# Varying a minibinder against a Streptomyces phospholipase

The target is a phospholipase from Streptomyces.

Target sequence: MRLPERPGPRPATSATVPHQQLTHNSAYHVQRRLLHRCEELAGVEVSATRVSVPGAVGLHLTQAGEHGRPLEFAHAHPSYDGSWHVSLPAAEAASVVEAGWGEYHPLAGDRLPRGTVLLFAPRDAEESDVCFDVLKSAHAFASRTMRGSRD

Starting binder sequence: LDGFSVDELEMIAQLLQAEIQRLVLLIKKAEKTDKELAKILTAEKDAIQKIQIKIIFALNKKYGEQLRRNGDNRYPI

A model of the two together, with the target as the first chain:
Amino acid sequence: MRLPERPGPRPATSATVPHQQLTHNSAYHVQRRLLHRCEELAGVEVSATRVSVPGAVGLHLTQAGEHGRPLEFAHAHPSYDGSWHVSLPAAEAASVVEAGWGEYHPLAGDRLPRGTVLLFAPRDAEESDVCFDVLKSAHAFASRTMRGSRD
Amino acid sequence: LDGFSVDELEMIAQLLQAEIQRLVLLIKKAEKTDKELAKILTAEKDAIQKIQIKIIFALNKKYGEQLRRNGDNRYPI
Repeated sequence: MRLPERPGPRPATSATVPHQQLTHNSAYHVQRRLLHRCEELAGVEVSATRVSVPGAVGLHLTQAGEHGRPLEFAHAHPSYDGSWHVSLPAAEAASVVEAGWGEYHPLAGDRLPRGTVLLFAPRDAEESDVCFDVLKSAHAFASRTMRGSRD
Repeated sequence: LDGFSVDELEMIAQLLQAEIQRLVLLIKKAEKTDKELAKILTAEKDAIQKIQIKIIFALNKKYGEQLRRNGDNRYPI
């Protein structure tokens, strides 16, 4: 996946758990639009997160498990934030970080998969399109992983 | 900030974020026609941003206490 470089200053983050973006956050209408686009992805349901702070919403893959709960493969942080955590293949996570669109979760490669990234909040429609490309990649990765584990 | 609940801090964070976004739009407009106004608005936005960071760190502290109390190894926050 090829990404344009993110313009402007790098956002500040907590850099710890809870891992949240502190500056250069999204306006609410940008957040709502992006979340709506994600709801249209195959098998995705949006509901309260199982793993993040209160007020965050999870993207759940409803076709994920015959015996288990839906898989939460990404979540949007609360409206004062607007960043996301996503799970990506390691090479794609590196591309996101190198292009300045995110940073690794503090626990990536430890308690969490290596490709766990904080995706910086989009500030406008153009940045939202970039973030949506990343979220589509996370959706595809989750879908392949679920099919593989069933095999 | 210890005297505020999580819900109150979240409400404060949301209100401050809305004001920051309002100022971002006003600054963009002012930069084209009135650079002195843009400087004044930028200073106001930066002051509010510093407060917001304190609110978010206060929230993170309270969330961290909840995670430790529950023994929770939750996925990304």

All structures and outcomes described here are computed predictions, and none has been measured in an experiment.

Step 1. The predicted binding verdict for A13W in the binder: greatly worsened. In the starting design, A13 sits on the binder's first helix and rests its methyl group against target Y80. With tryptophan there, the binder can no longer be placed on the target with confidence, so there are no new contacts to interpret. The likely trouble is that a large, rigid indole ring does not fit beside the tyrosine. The starting design remains the parent sequence, the one on which the next substitution is made.

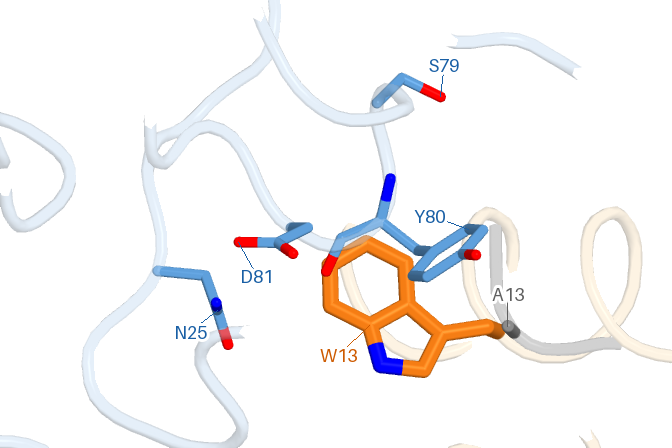
A13W laid onto the earlier design's pose near target N25, S79, Y80 and D81, with the old side chain in gray, the new one in orange and target residues in blue. Each close-up shows one of several predicted models, with close polar atoms joined by dashes; the text goes by what most predictions agree on, which may be fewer bonds.

Step 2. The expected effect of Q52K on affinity is strongly beneficial. Q52, on the binder's second helix, only grazes target Y80, whereas lysine forms hydrogen bonds to target N25 and to the backbone of Y80. Its long chain and terminal ammonium group seem well suited to reaching both acceptors. The wider interface shifts too: binder V6 and L59 meet target P54, and binder N60 gains a hydrogen bond to target Q20, while binder I56 and F57 come away from target L22 and F57 also leaves target S14. Q52K is carried forward.

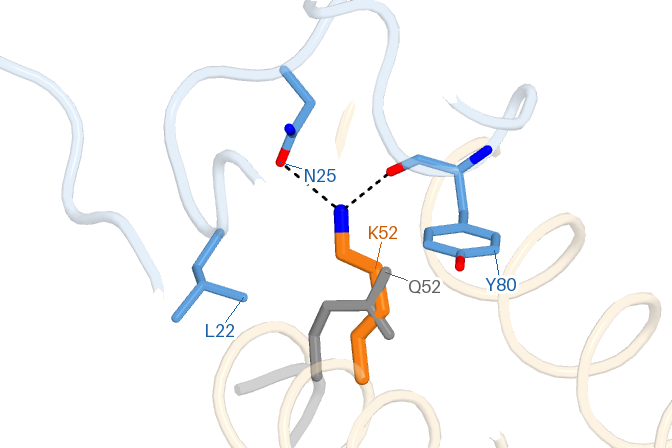
Q52K in the binder, with target L22, N25 and Y80.

Step 3. Consider Q14N, Q17Y and L59Y together, which are predicted to worsen binding. On the binder's first helix, shortening Q14 to asparagine gives up a hydrogen bond to target S79 and leaves only glancing contact. Binder Y17 keeps the glutamine's contacts with target S26 and Y80, packs more widely, and adds hydrogen bonds to target Q31 and the Y28 backbone. On the second helix, Y59 stays against target P54 and bonds to its backbone. However, binder V6, Q21 and P76 lose their packing on target P54, A27 and P18, respectively. The two new rings may win local contacts at the expense of the overall fit, though no single substitution can be blamed. None is kept.

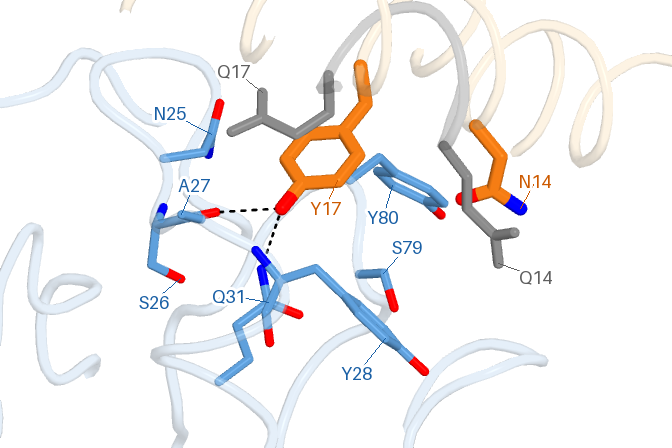
Q17Y and Q14N, with target residues including S26, Y28, Q31, S79 and Y80.

Step 4. With Q49Y, the binder's modelled hold on the target loosens. Q49, on the second helix, lies against target T23 and hydrogen bonds to the backbone of target L22. Tyrosine preserves the T23 contact but bonds farther along the target backbone, at H24 and N25. Hydrogen bonds depend on distance and angle, and the flexible glutamine may meet this loop more comfortably than a long, stiff ring can. The parent sequence keeps Q49.

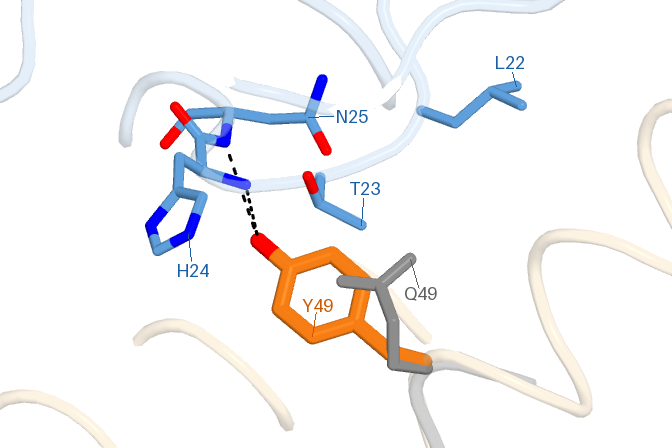
Q49Y beside target L22, T23, H24 and N25.

Step 5. Taken as a whole, the variant with V6I, Y63W and P76F is expected to bind about as tightly as the parent sequence. Binder positions 6 and 63, on the first and second helices, touch target P54 both before and after they are enlarged. In the binder's terminal loop, P76 lies against target P18, S52 and V53, while phenylalanine instead reaches target V51, L107 and L112. This looks like an even trade between largely nonpolar patches, although opposing effects could also be cancelling. The set is not carried forward.

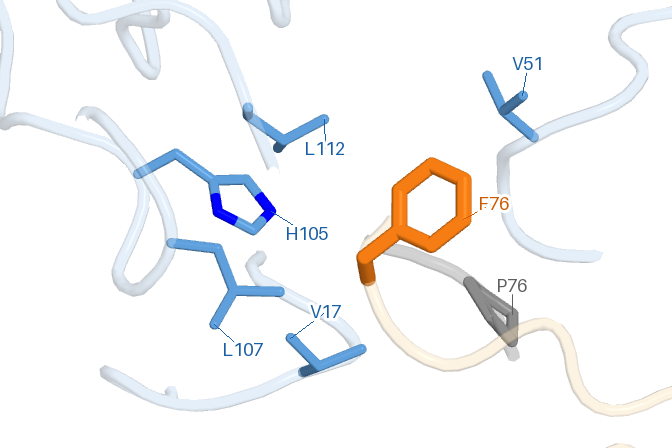
P76F, with the old binder laid onto the new pose, near target V17, V51, H105, L107 and L112.

Step 6. The prediction for I53L places it far below the parent sequence. Both isoleucine and leucine at this second-helix position pack against target L22. Elsewhere, binder V6 and L59 leave target P54 and binder P76 leaves target P18, while binder K52 and L59 settle against target Y80 and binder Y63 against target V53. The local contact does not explain so large a drop. One possibility is that moving the side chain's branch point changes how the whole helix sits. I53 stays.

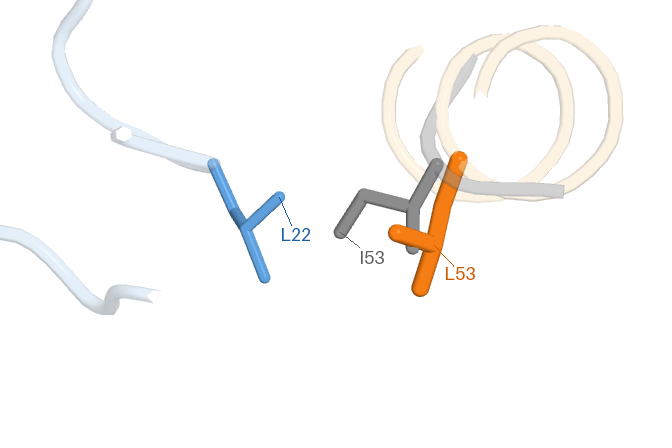
I53L next to target L22.

Step 7. For N60E, the computed verdict is much weaker binding. N60, on the binder's second helix, touches target P18 and hydrogen bonds to target Q20. Glutamate keeps the first contact and loses the second. Meanwhile, binder L59 moves from target P54 to Y80, and binder I56 regains target L22. An amide can both donate and accept hydrogen bonds, but a carboxylate only accepts and is costly to pull out of water, so the lost bond and an unpartnered charge may both contribute. The parent sequence keeps N60.

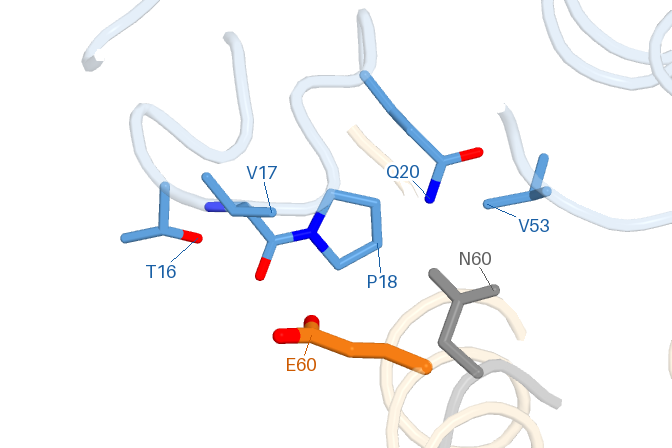
N60E among target T16, V17, P18, Q20 and V53.

Step 8. The combined effect of Q49M, L59Q and N60V on predicted affinity is strongly detrimental. All three lie on the binder's second helix, and they retain their packing partners, target T23, P54 and P18, respectively. But methionine and valine cannot reproduce the hydrogen bonds from binder Q49 to the target L22 backbone and from binder N60 to target Q20. Binder Y75 also loses touch with target V17. The missing bonds are a plausible cause, in line with steps 4 and 7, though the individual effects cannot be separated. All three substitutions are dropped.

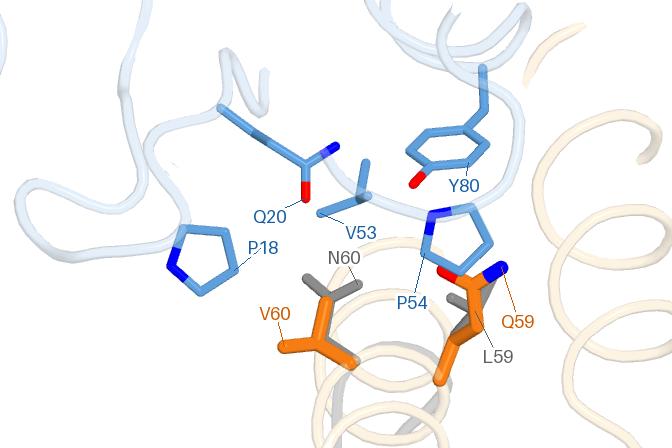
N60V and L59Q, with target P18, Q20, V53, P54 and Y80.

Step 9. Consider N60Q, which is expected to leave binding about where it is. Glutamine maintains both the packing against target P18 and the hydrogen bond to target Q20, and adds a bond to the P18 backbone. Binder I56 and L59 also pick up target L22 and Y80, respectively. Set beside the glutamate and valine variants, this suggests that position 60 needs a neutral amide able to reach target Q20, with some freedom in length. The added contacts bring no clear advantage, so N60 stays.

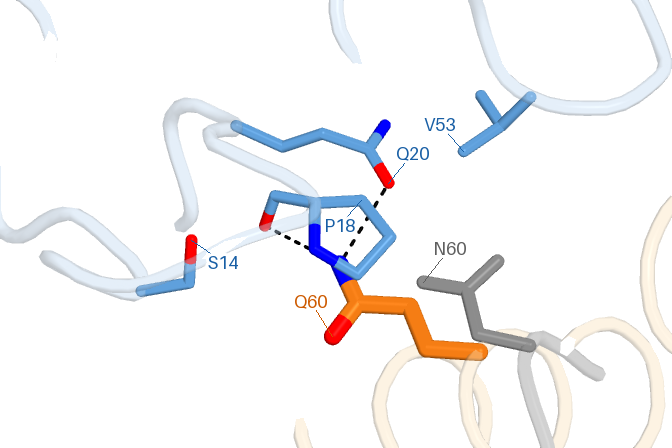
N60Q near target S14, P18, Q20 and V53.

Step 10. With Y75I, the predicted hold of the binder on the target tightens. Y75, in the binder's terminal loop, lies against target V17 and P18, whereas isoleucine touches only V17. The contacts alone therefore do not account for the gain. A compact aliphatic side chain may simply fit beside the valine more easily than a ring carrying a hydroxyl group. Y75I joins Q52K in the parent sequence.

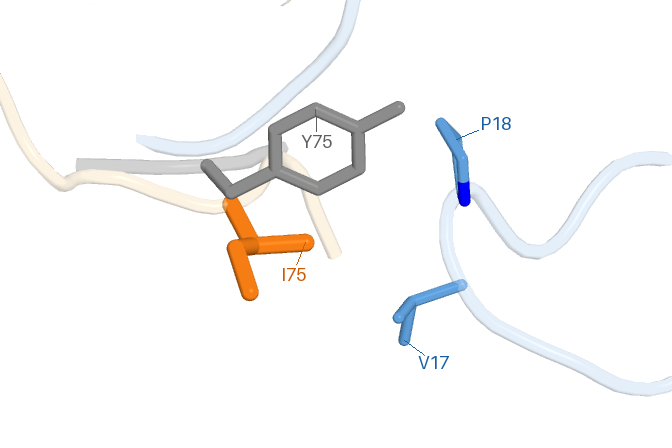
Y75I alongside target V17 and P18.

Step 11. Taken together, Q14N, Q21W and P76V give a variant that may well bind as tightly as the parent sequence, according to the prediction. Binder position 14 exchanges its hydrogen bond to target S79 for packing on target Y80 and a bond to its backbone. Farther along the first helix, W21 loses the glutamine's bond to the target N25 backbone and its contact with S26, but keeps target A27 and reaches R123. Binder V76 holds on to target P18 and S52 but not V53. In addition, binder I75 leaves target V17, and binder R74 approaches the similarly charged target R50. Gains and losses may balance, and the set is not kept.

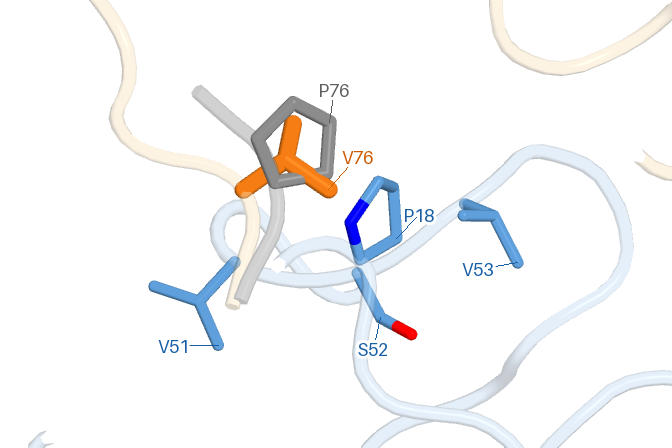
P76V with target P18, V51, S52 and V53.

Step 12. Modelling E10H against the target places it level with the parent sequence. Glutamate and histidine at this first-helix position both lean on target Y80, which suggests that the contact does not depend on a negative charge. In the binder's loop, R74 gains a hydrogen bond to the target R50 backbone and P76 loses contact with target V53. E10 is retained.

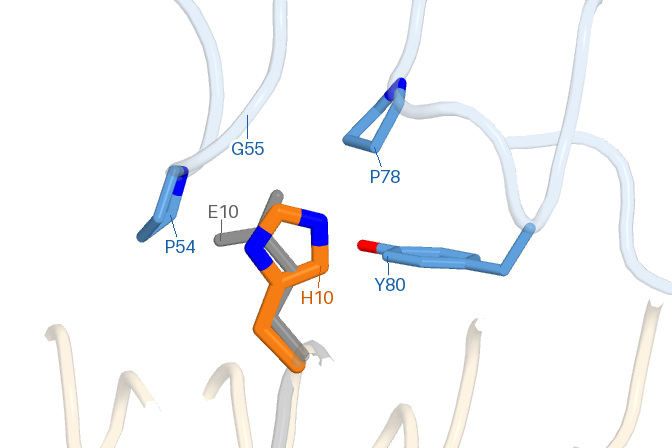
E10H near target P54, G55, P78 and Y80.

Step 13. The predicted binding verdict for Q14N, Q17N and L59R: improved. Binder N14 packs against target S79, to which the glutamine was hydrogen bonded, and bonds to the target Y80 backbone. Binder N17 keeps the contacts with target S26 and Y80 and adds a bond to the S79 backbone. Where binder L59 only packed on target P54, arginine also hydrogen bonds to the P54 backbone and to target Y80. Binder F57 regains target L22 as well. Short amides may suit the backbone of these target loops, while arginine can span two of them. The credit belongs to the set, particularly as Q14N also appears in steps 3 and 11 without a net gain. All three enter the parent sequence.

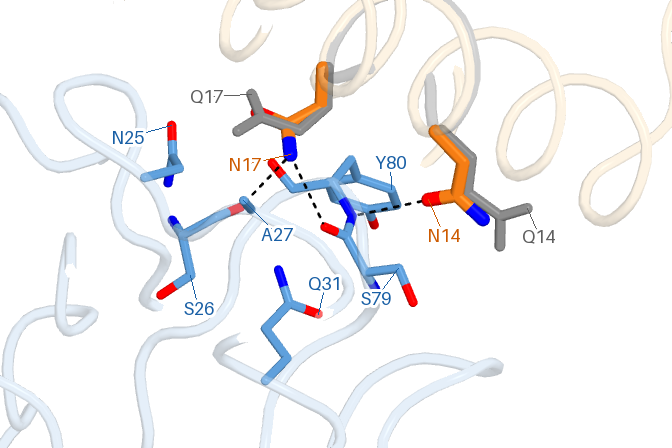
Q17N and Q14N, with target N25, S26, A27, Q31, S79 and Y80.

Step 14. As for the effect of I56M on affinity, little or none is expected. I56, on the binder's second helix, touches target Y80. The longer, more flexible methionine also reaches target Q20 and L22, and binder R59 gains packing against Y80. The cost of holding a flexible chain still may offset the broader contact. The parent sequence keeps I56.

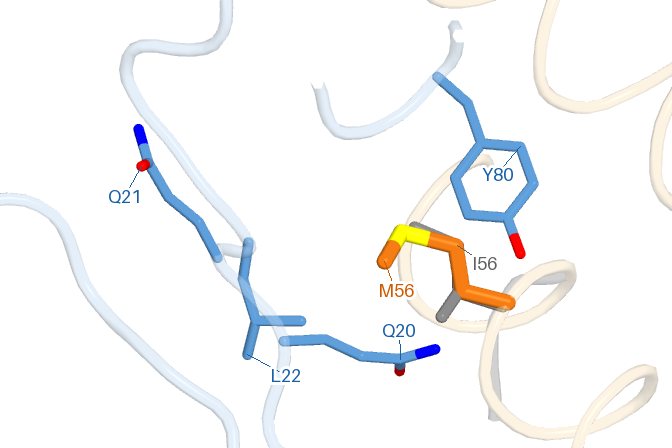
I56M among target Q20, Q21, L22 and Y80.

Step 15. Consider Q21M, which tends to leave predicted binding alone. Binder Q21 hydrogen bonds to the target N25 backbone and rests on target S26 and A27. Methionine lies along all three residues without the bond. That bond therefore seems replaceable by packing, perhaps because water is about as good a partner for the amide as the target is. Q21 stays.

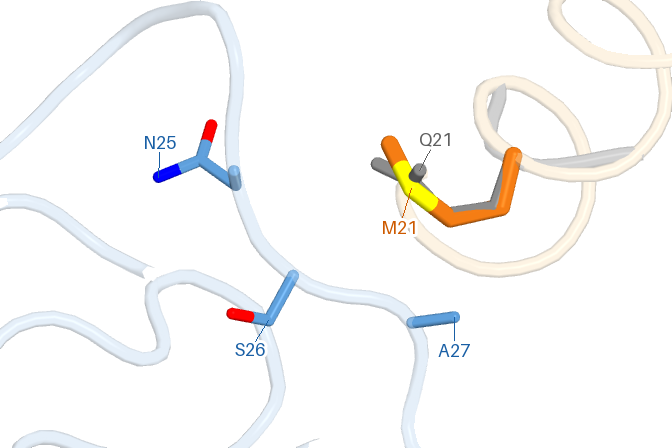
Q21M beside target N25, S26 and A27.

Step 16. With A13L, the binder's computed hold on the target is essentially unchanged. Leucine meets target Y80, as alanine does. Binder K52, I56 and F57 gain packing on target Y80, L22 and S14, respectively, while binder N14 loses it on target S79. Although the parent sequence has changed since step 1, the comparison suggests that this site can take a medium aliphatic side chain but not a bulky indole. A13 is retained.

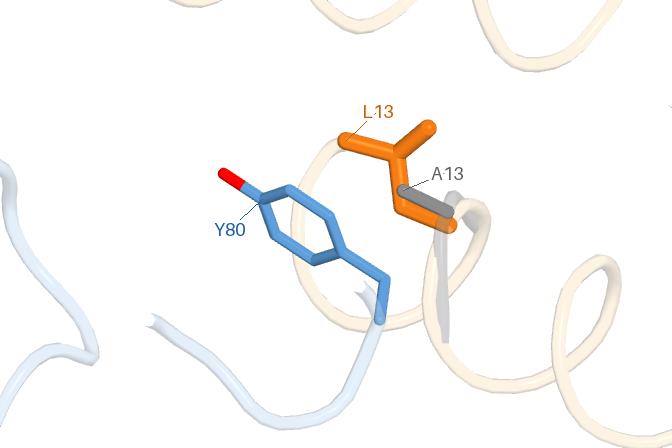
A13L next to target Y80.

Step 17. Taken alone, the R59M variant is predicted to bind about as tightly as the parent sequence. Methionine packs against target Y80 and gives up the arginine's contact with target P54 along with its hydrogen bonds. Binder I77 also loses packing on target H105. The arginine's bonds thus appear dispensable, which hints that the gain in step 13 does not rest on them alone. R59 stays in place.

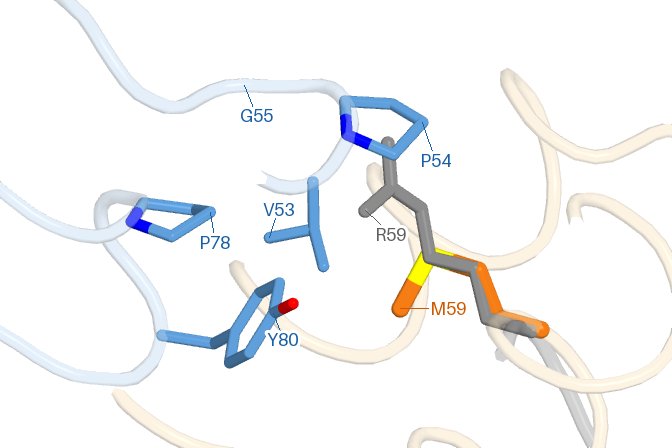
R59M with target V53, P54, G55, P78 and Y80.

Step 18. Modelling Q21W, T42S and P76L together places the variant level with the parent sequence. Here binder W21 keeps the bond to the target N25 backbone and the packing on S26 and A27, while adding target R123. Position 42, on the binder's second helix, has no lasting contact with the target as either threonine or serine. Binder L76 keeps target S52 and exchanges P18 and V53 for V51. Elsewhere, binder K52 and R59 gain packing on target Y80, binder Y63 meets target V53, and binder I75 leaves target V17. Positions 21 and 76 again look tolerant, and the set is not carried forward.

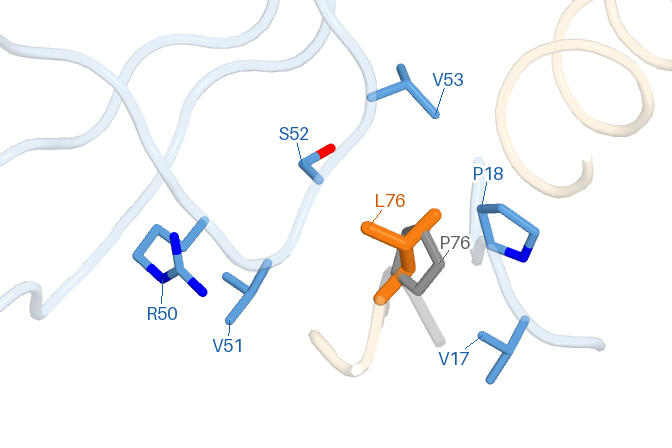
P76L near target V17, P18, R50, V51, S52 and V53.

The best design overall is the one from step 13. It carries Q14N, Q17N, Q52K, L59R and Y75I, ranks far above the starting design in predicted binding, and has a confidently modelled interface.

Final binder sequence: LDGFSVDELEMIANLLNAEIQRLVLLIKKAEKTDKELAKILTAEKDAIQKIKIKIIFARNKKYGEQLRRNGDNRIPI

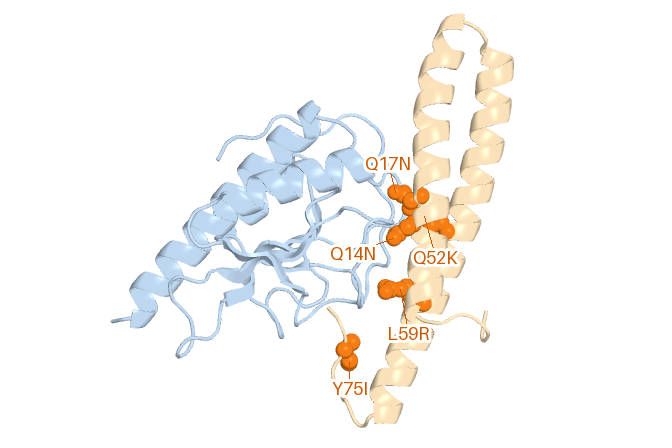
The whole final complex, with the target in pale blue, the binder in pale orange and the side chains that differ from the start as orange spheres.

For this target, the predictions favor a binder that surrounds target Y80 with modest packing and offers well-placed hydrogen bonds to the nearby loops. The clearest preferences lie on the binder's second helix: lysine at 52 to link target N25 and the Y80 backbone, glutamine at 49 for the target L22 backbone, isoleucine at 53 against L22, and asparagine or glutamine at 60 for target Q20. On the first helix, asparagines at 14 and 17 are favored as part of a set with arginine at 59, where methionine then serves about equally well. In the terminal loop, isoleucine is preferred to tyrosine at 75, beside target V17. Binder I77, which is never varied, pairs its backbone with those of target H19 and V51.

The predictions leave some freedom at binder positions 6, 10, 21, 56, 63 and 76. They argue against tryptophan at 13, tyrosine at 49, leucine at 53 and glutamate at 60, and against the combinations that place tyrosines at 17 and 59 or remove the amides at 49 and 60. Extra contacts alone often bring no predicted gain, so the favored side chain is one whose length, shape and hydrogen-bonding groups match its partner on the target.